# Tuning a minibinder against ribose 5-phosphate isomerase B

Our target is ribose 5-phosphate isomerase B, a bacterial enzyme that interconverts ribose 5-phosphate and ribulose 5-phosphate. The site we are looking at brings together helices, strands and loops, with a mixture of nonpolar and charged side chains.

Here is the target sequence: MKTIAIGADDAAYAFRDAIVAYLNGLGINVADYSSDKRQGSTVYPDVAHAVAMSIKQGEHERGILICGTGIGMSIVANKVPGVRAAQCHDTFSAERARKSNNAQIITLGARVIGAELGKKNYSGVA

And here is our starting minibinder, 63 residues long: VEDIEAENRRARRRWRRRRRRGLPPDSTYDRILAIMVEDAGGDEDEAYETGVTLLSIVAAFLQ

Backbone model:
């Protein structure tokens, strides 16, 4: 696996940049379909569709989609026949998306991973 | 589990030291963390945890 497809809308460019830096550090090339790389339409459904089509067409085997929640990108990507996308916000779900569900695409929410995931009930444990 | 947390604490300490001295990021990991700090508005601890969570999820998916 040498090249991974990635797509983010404007809610998630920092997250996209962090993932790209990480993968490049591992020697993995990234094809970036994000909104700021597009000519013409930049809305998140077009980003998700482009990544999903690249998977369907055999250009890439894996894709990563990031927006505010990951929900809409998952819905759009799954409308492409033959493509499976899974929204995941923990490592167990990400593992099972691959090993149990053969997902080619993971979708993530920048607003979910950042502020919301870390706030649950931790401050109430005293 | 504890080995991962110990490694994260060492990386976070190195990263904080460089930021206090005003030094630019000098590794891929430092660049990643700098990106996350900028996105979080400068909250170092939240930015670091967000980055670790993000990359852990991506790594689990790609293994």
């Amino acid at each position: 696996m040498k090249t991974i497809a990635i797509g983010a809308d404007d809610a998630a460019y920092a997250f996209r940049d962090a993932i790209v830096a990480y993968l490049n550090g591992l020697g993995i090339n990234v094809a970036d379909y994000s909104s700021d790389k597009r000519q013409g339409s930049t809305v998140y459904p077009d980003v998700a569709h482009a990544v999903a089509m690249s998977i369907k067409q055999g250009e890439h085997e894996r894709g990563i989609l990031i927006c505010g929640t990951g929900i809409g990108m998952s819905i759009v990507a799954n409308k492409v026949p033959g493509v499976r996308a899974a929204q995941c916000h923990d490592t167990f779900s990400a593992e099972r998306a691959r090993k149990s569900n053969n997902a080619q695409i993971i979708t993530l929410g920048a607003r979910v991973i950042g502020a919301e995931l870390g706030k649950k009930n931790y401050s109430g444990v005293a | 589990v504890e080995d991962i947390e110990a490694e994260n604490r060492r990386a976070r300490r190195r990263w904080r030291r460089r930021r206090r001295r005003g030094l630019p990021p000098d590794s891929t990991y430092d660049r990643i963390l700098a990106i996350m700090v900028e996105d979080a508005g400068g909250d170092e601890d939240e930015a670091y945890e967000t980055g670790v969570t993000l990359l852990s999820i991506v790594a689990a998916f790609l293994q």

Every structure and binding effect you will meet is computed, and none is an experimental finding. Each variant is made from the best design so far, the incumbent, and compared with it. Mutations are always in the binder.

## 1. A60→S

We begin in the binder's third helix, where A60→S adds a hydroxyl. The starting design cannot be placed reliably on the target, so we cannot say what any of its residues touch. Relative to that incumbent, the mutation seems to leave predicted complex formation about the same. S60 rests against target T91, where either small side chain may fit. We keep the starting design.

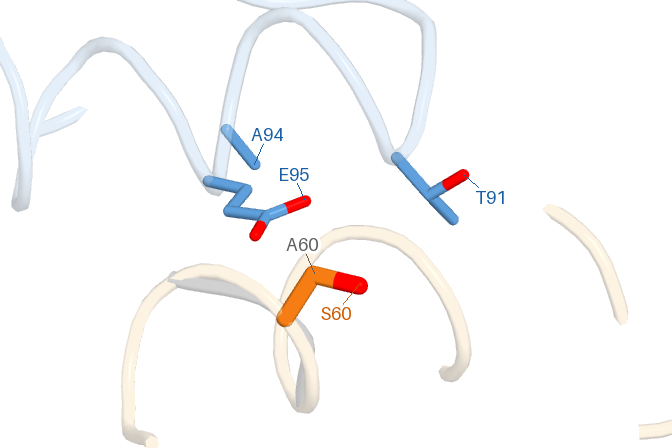
A60→S near target T91, A94 and E95, with the old side chain gray, the new one orange and target residues blue. These views use one predicted model apiece and draw its polar contacts as dashes; the text follows the consensus of the predictions, so the two can differ.

## 2. T53→V + F61→R

In the same helix, T53→V trades a hydroxyl for a methyl, and F61→R trades an aromatic ring for a positive charge. This variant is predicted to be a weaker binder than the incumbent. It has no dependable pose either. Losing the ring may be costly, but we cannot separate the two mutations.

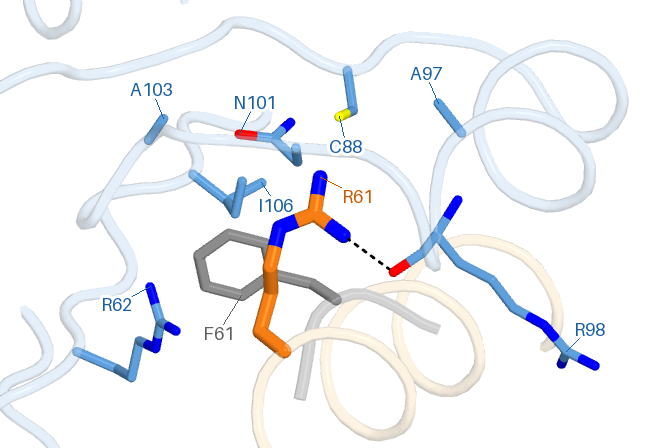
F61→R with target residues including R62, R98 and I106.

## 3. A59→L + A60→S

Now the serine returns, alongside a leucine in place of the neighboring alanine. At a glance, the pair seems binding-neutral in the prediction. Binder L59 meets target Y22, and S60 again meets target T91. Apparently a reasonable nonpolar contact need not bring an advantage, and the incumbent stays.

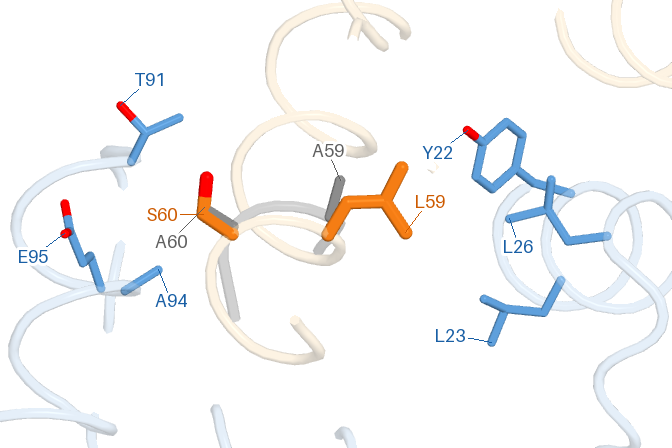
A59→L + A60→S with target residues including Y22, L26 and T91.

## 4. M36→H + F61→M

M36→H puts a polar ring in the second helix, while F61→M puts a flexible, nonpolar chain in the third. Modelled engagement of the target wanes. We have no trustworthy contacts to explain it, though this is the second setback involving binder F61.

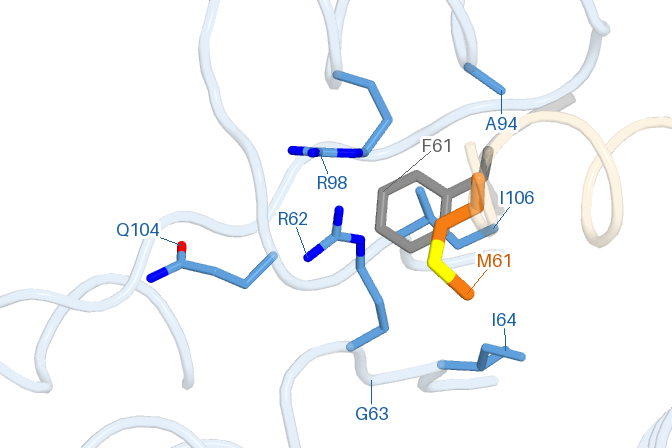
F61→M with target residues including I64, R98 and I106.

## 5. I57→S + F61→I

These positions lie a turn apart on the third helix. The first becomes small and polar, and the second swaps its ring for a branched chain. Together, the mutations are predicted to disfavor binding. The placement remains uncertain, so we can only suspect that this helical face needs its nonpolar bulk.

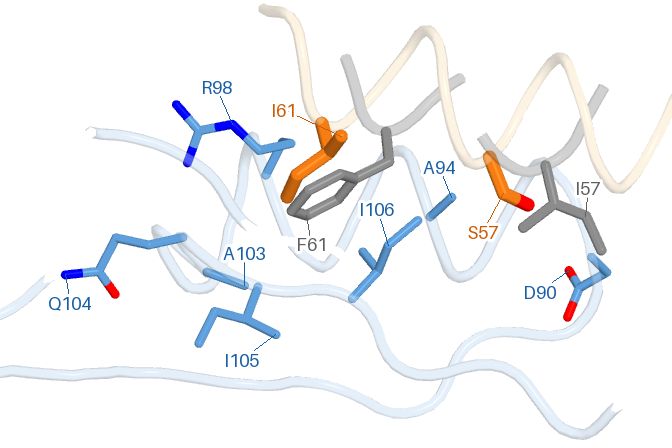
I57→S + F61→I with target residues including D90, R98 and I106.

## 6. I35→Q + V58→F

I35→Q brings an amide into the second helix, and V58→F enlarges a side chain in the third. The pair is likely detrimental to binding, according to the prediction. Added polarity or crowding could be responsible, but without a settled pose we cannot tell.

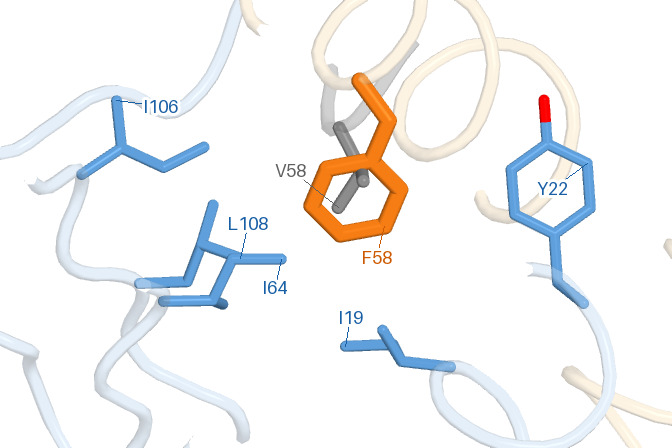
V58→F with target residues including I19, Y22 and I64.

## 7. I35→V

Here binder position 35 changes alone, losing one carbon while staying branched and nonpolar. Relative to the incumbent, computed complex formation seems essentially unaffected. V35 lies against target A14 and D17, so a shorter nonpolar chain may serve about as well beside that helix. We retain isoleucine.

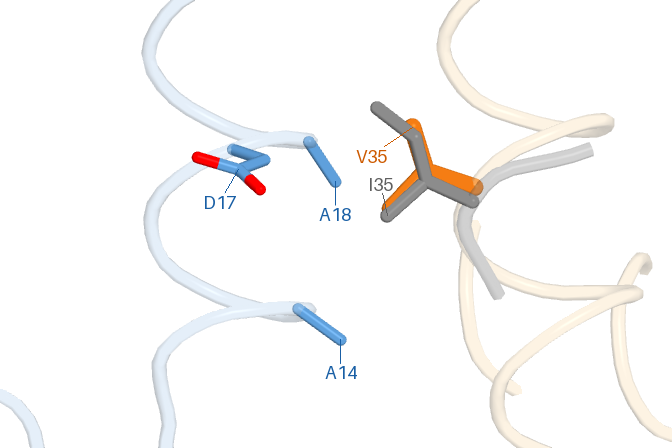
I35→V beside target A14, D17 and A18.

## 8. L55→F + A59→I

Both mutations add nonpolar bulk, on successive turns of the third helix. In predicted binding, this variant is hardly different from the incumbent. Its position on the target is unresolved, leaving us no contacts to interpret, and we still carry the starting sequence.

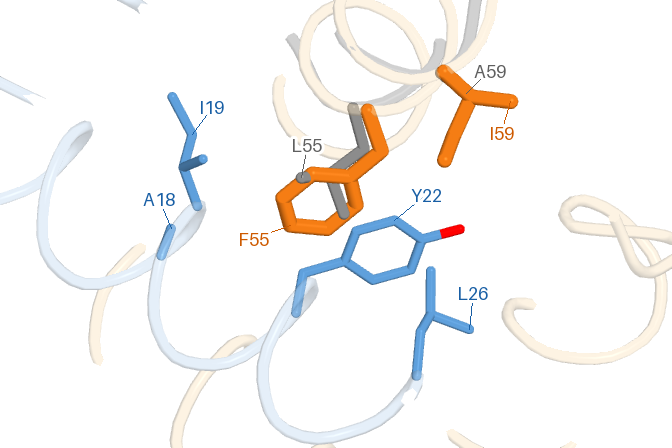
L55→F + A59→I with target A18, I19, Y22 and L26.

## 9. P24→V + A59→R

P24→V removes a proline from the loop before the second helix, and A59→R adds a long, charged chain to the third. Again, the old contacts are unknown. Our quick reading of the prediction is that the pair helps binding, and it becomes the incumbent.

V24 makes no consistent contact with the target, and R59 only grazes target Y22, which explains little. A freer loop might help the helices settle, but neither mutation can take the credit alone. We do now have an incumbent whose contacts we can follow.

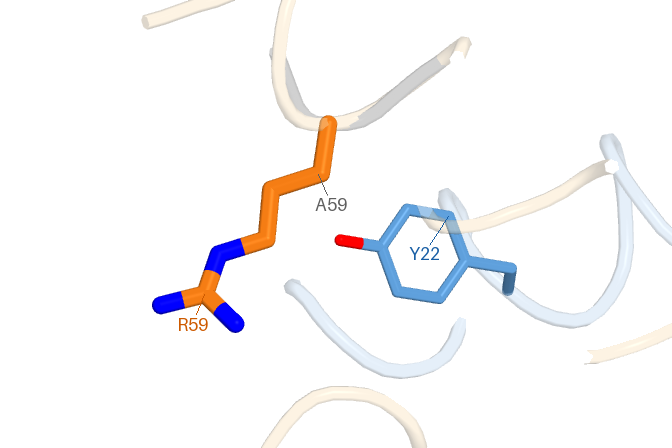
A59→R beside target Y22.

## 10. R31→D + I32→L

In the second helix, binder R31 leans on target A21, and I32 on target Y22. One mutation reverses a charge and the other moves a branch point. Predicted engagement weakens.

D31 has no lasting target contact, and L32 sits against target A18 instead. Farther away, binder V58 loses target I64, and binder L62 loses target I4. This suggests that changing one helix can disturb how its neighbor sits.

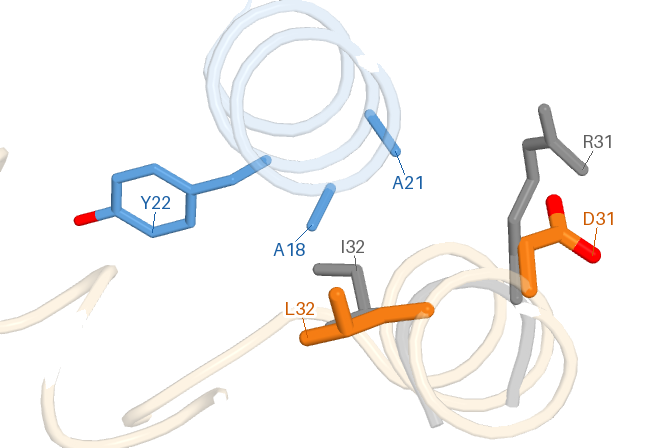
R31→D + I32→L with target A18, A21 and Y22.

## 11. F61→A + L62→I

Near the end of the third helix, binder F61 nestles among target R62, R98, Q104, I105 and I106, while binder L62 touches target I4 and R62. Made together within this binding region, the mutations disfavor modelled binding. A reliable pose disappears. Alanine probably cannot fill the space the ring leaves, although the isoleucine may contribute too.

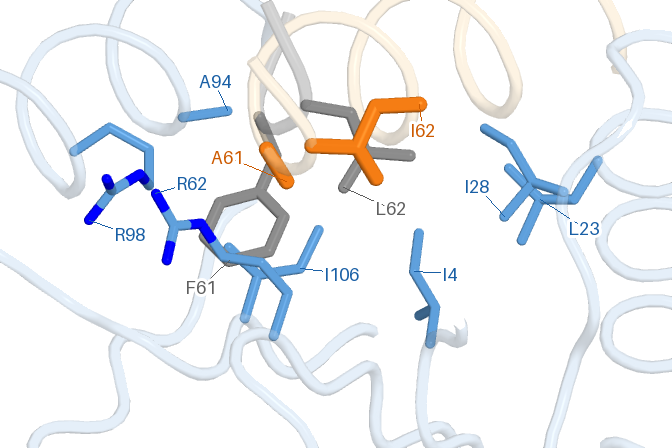
F61→A + L62→I with target residues including I4, R62, R98 and I106.

## 12. L54→Y

Binder L54, midway along the third helix, contacts target F15 and I19. Replacing it with tyrosine is expected to be detrimental to binding relative to the incumbent. The variant cannot be placed with confidence. Because the mutation stands alone, we can attribute the loss to it: a larger ring tipped with a hydroxyl probably fits this nonpolar patch poorly.

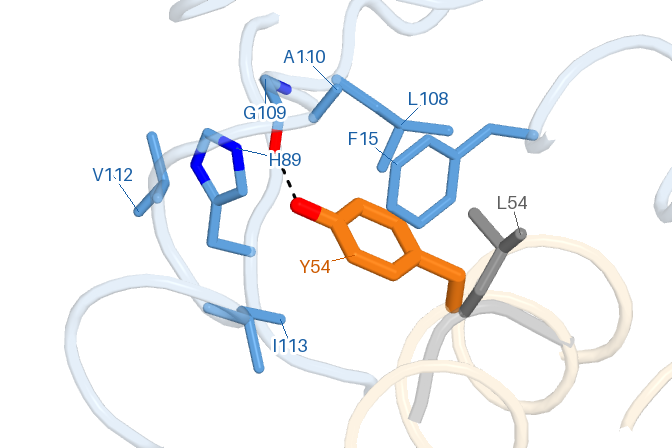
L54→Y with target residues including F15, H89, L108 and I113.

## 13. T50→F + L55→Y

Two aromatic rings enter the third helix, where binder T50 touches target F15 and L55 touches target Y22. Relative to the incumbent, the pair strongly disfavors predicted complex formation. No convincing pose emerges. Pairing rings with rings can be favorable, but they need room, and one or both may be too large here.

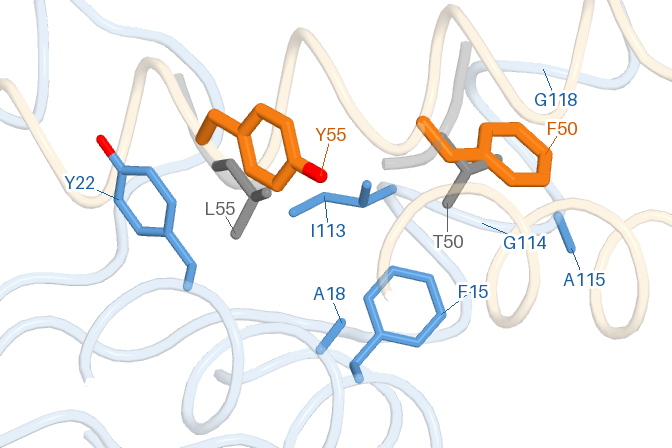
T50→F + L55→Y with target residues including F15, Y22 and I113.

## 14. L62→V

This mutation shortens binder L62, the third-helix residue that meets target I4 and R62. The variant is about level with the incumbent in computed binding.

V62 touches target I4 and L23. Binder R59 settles against target Y22 and F61 gains a backbone hydrogen bond to target R62, while binder M36 loses target A18. These exchanges may roughly cancel, and we keep leucine.

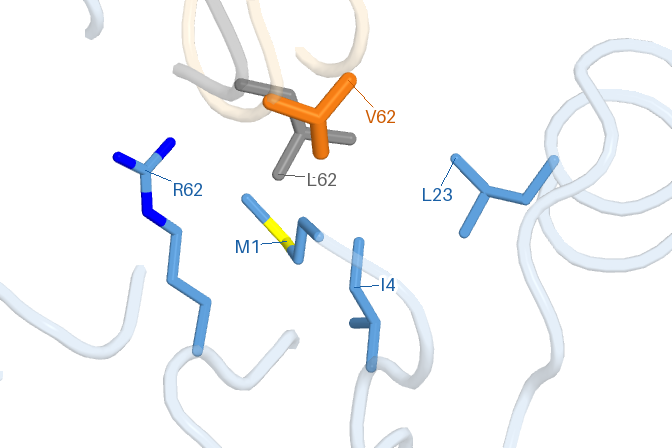
L62→V with target M1, I4, L23 and R62.

## 15. R18→G

We move to the first helix, where binder R18 has no regular contact with the target. Glycine removes its side chain altogether. In short, the mutation seems to help predicted binding a great deal, and we carry it forward.

G18 makes no steady contact either, but binder V24 now lies against target Y22, G25 and L26. Meanwhile, binder R31, M36 and L62 lose their respective contacts with target A21, A18 and I4. Glycine permits backbone shapes that arginine resists, so it may let the nearby loop reach the target. Removing a charge from an arginine-rich stretch could also matter.

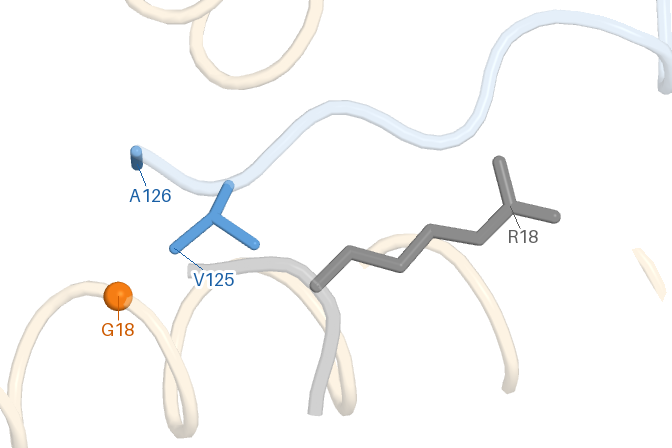
R18→G with target V125 and A126, the old binder superimposed on the new pose.

## 16. I35→F + S56→L

Binder I35, in the second helix, covers target A14, D17 and A18, while S56, in the third, just brushes target T91. Both side chains grow. Modelled engagement falls sharply.

F35 retains only target D17, and L56 still only skims target T91. Binder D39 gains a contact with target F15. Since valine is tolerated at position 35, we might infer that a compact chain suits the two target alanines better than a ring does, but S56→L could share the blame.

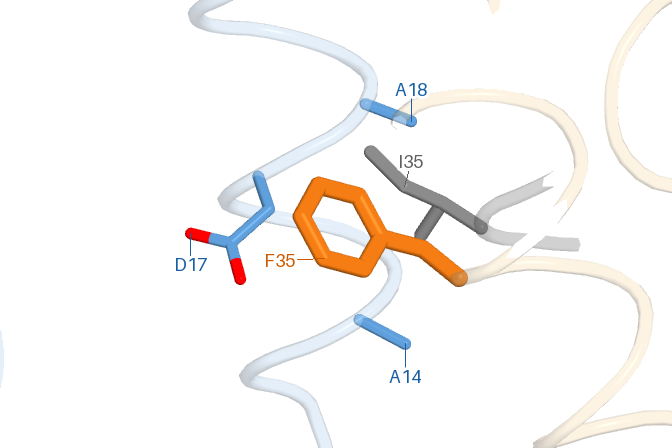
I35→F beside target A14, D17 and A18.

## 17. F61→Q

In the incumbent, binder F61 is surrounded by target R62, G63, I64, R98, Q104, I105 and I106, and its backbone hydrogen-bonds to that same R62. Glutamine in this part of the binding region is predicted to disfavor binding heavily.

Q61 keeps the backbone bond and adds a hydrogen bond to the backbone of target Q104, yet its packing shrinks to target R98 and I106. Binder A60 gains target A94, but V24 loses target G25 and L26, and I32 loses target A18. The extra hydrogen bond apparently cannot replace a well-seated ring. That fits the earlier variants carrying arginine, methionine, isoleucine or alanine here, and this time the position is tested alone.

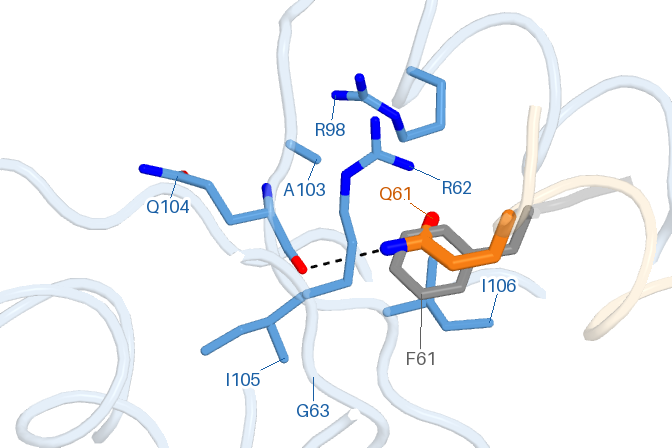
F61→Q with target residues including R62, R98, Q104 and I106.

## 18. E7→A + E49→T

These mutations remove negative charges from the first and third helices, and neither glutamate has a persistent target contact. Relative to the incumbent, the pair is predicted to be beneficial for binding, and both mutations are kept.

Neither A7 nor T49 contacts the target steadily, but binder P25 now touches target G25. The effect may be indirect, through overall charge or helix positioning. The contacts do not settle why, or which mutation matters.

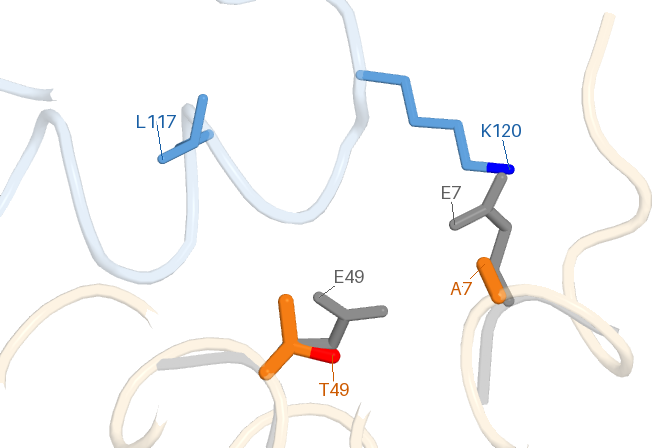
E7→A + E49→T with target L117 and K120.

## What this target wants from a binder

That brings us to the best design of the series, E7→A + R18→G + P24→V + E49→T + A59→R. It ranks far above the start in predicted binding, and its interface is modelled with confidence.

Here is its sequence: VEDIEAANRRARRRWRRGRRRGLVPDSTYDRILAIMVEDAGGDEDEAYTTGVTLLSIVRAFLQ

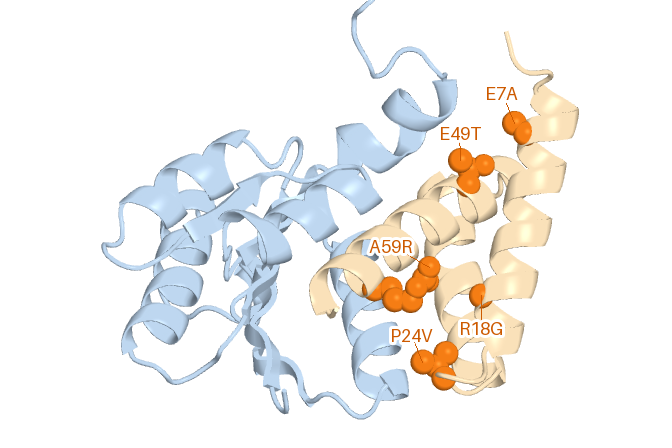
The whole final complex, with the target pale blue, the binder pale orange and side chains that differ from the start as orange spheres.

The predictions favor a largely nonpolar face built from the binder's second and third helices. Their clearest preference is phenylalanine at binder position 61, lying against the target strands around I64 and I106. They also favor leucine over tyrosine at position 54, against target F15 and I19. Nearby, binder I57 meets target H89, D90 and L108, and V58 meets target I19, Y22 and I64. Branched nonpolar chains appear suitable at both, though neither is tested alone. Binder position 62 accepts leucine or valine, and position 60 alanine or serine.

Along the target helix running from A14 to L26, the predictions favor compact nonpolar side chains: isoleucine or valine at binder position 35, probably isoleucine at 32, and a loop that brings V24 and P25 into contact. Glycine at binder position 18 seems to support that arrangement indirectly. Indeed, of the five retained mutations, only V24 sits in the final interface.

What should we avoid? The predictions argue against giving up the ring at binder position 61. More tentatively, since the evidence comes from paired mutations, they discourage aromatic bulk at 35, 50 and 58, polar replacements at 35, 36 and 57, and a negative charge at 31. They favor preserving the close nonpolar fit and adjusting the scaffold that holds it in place.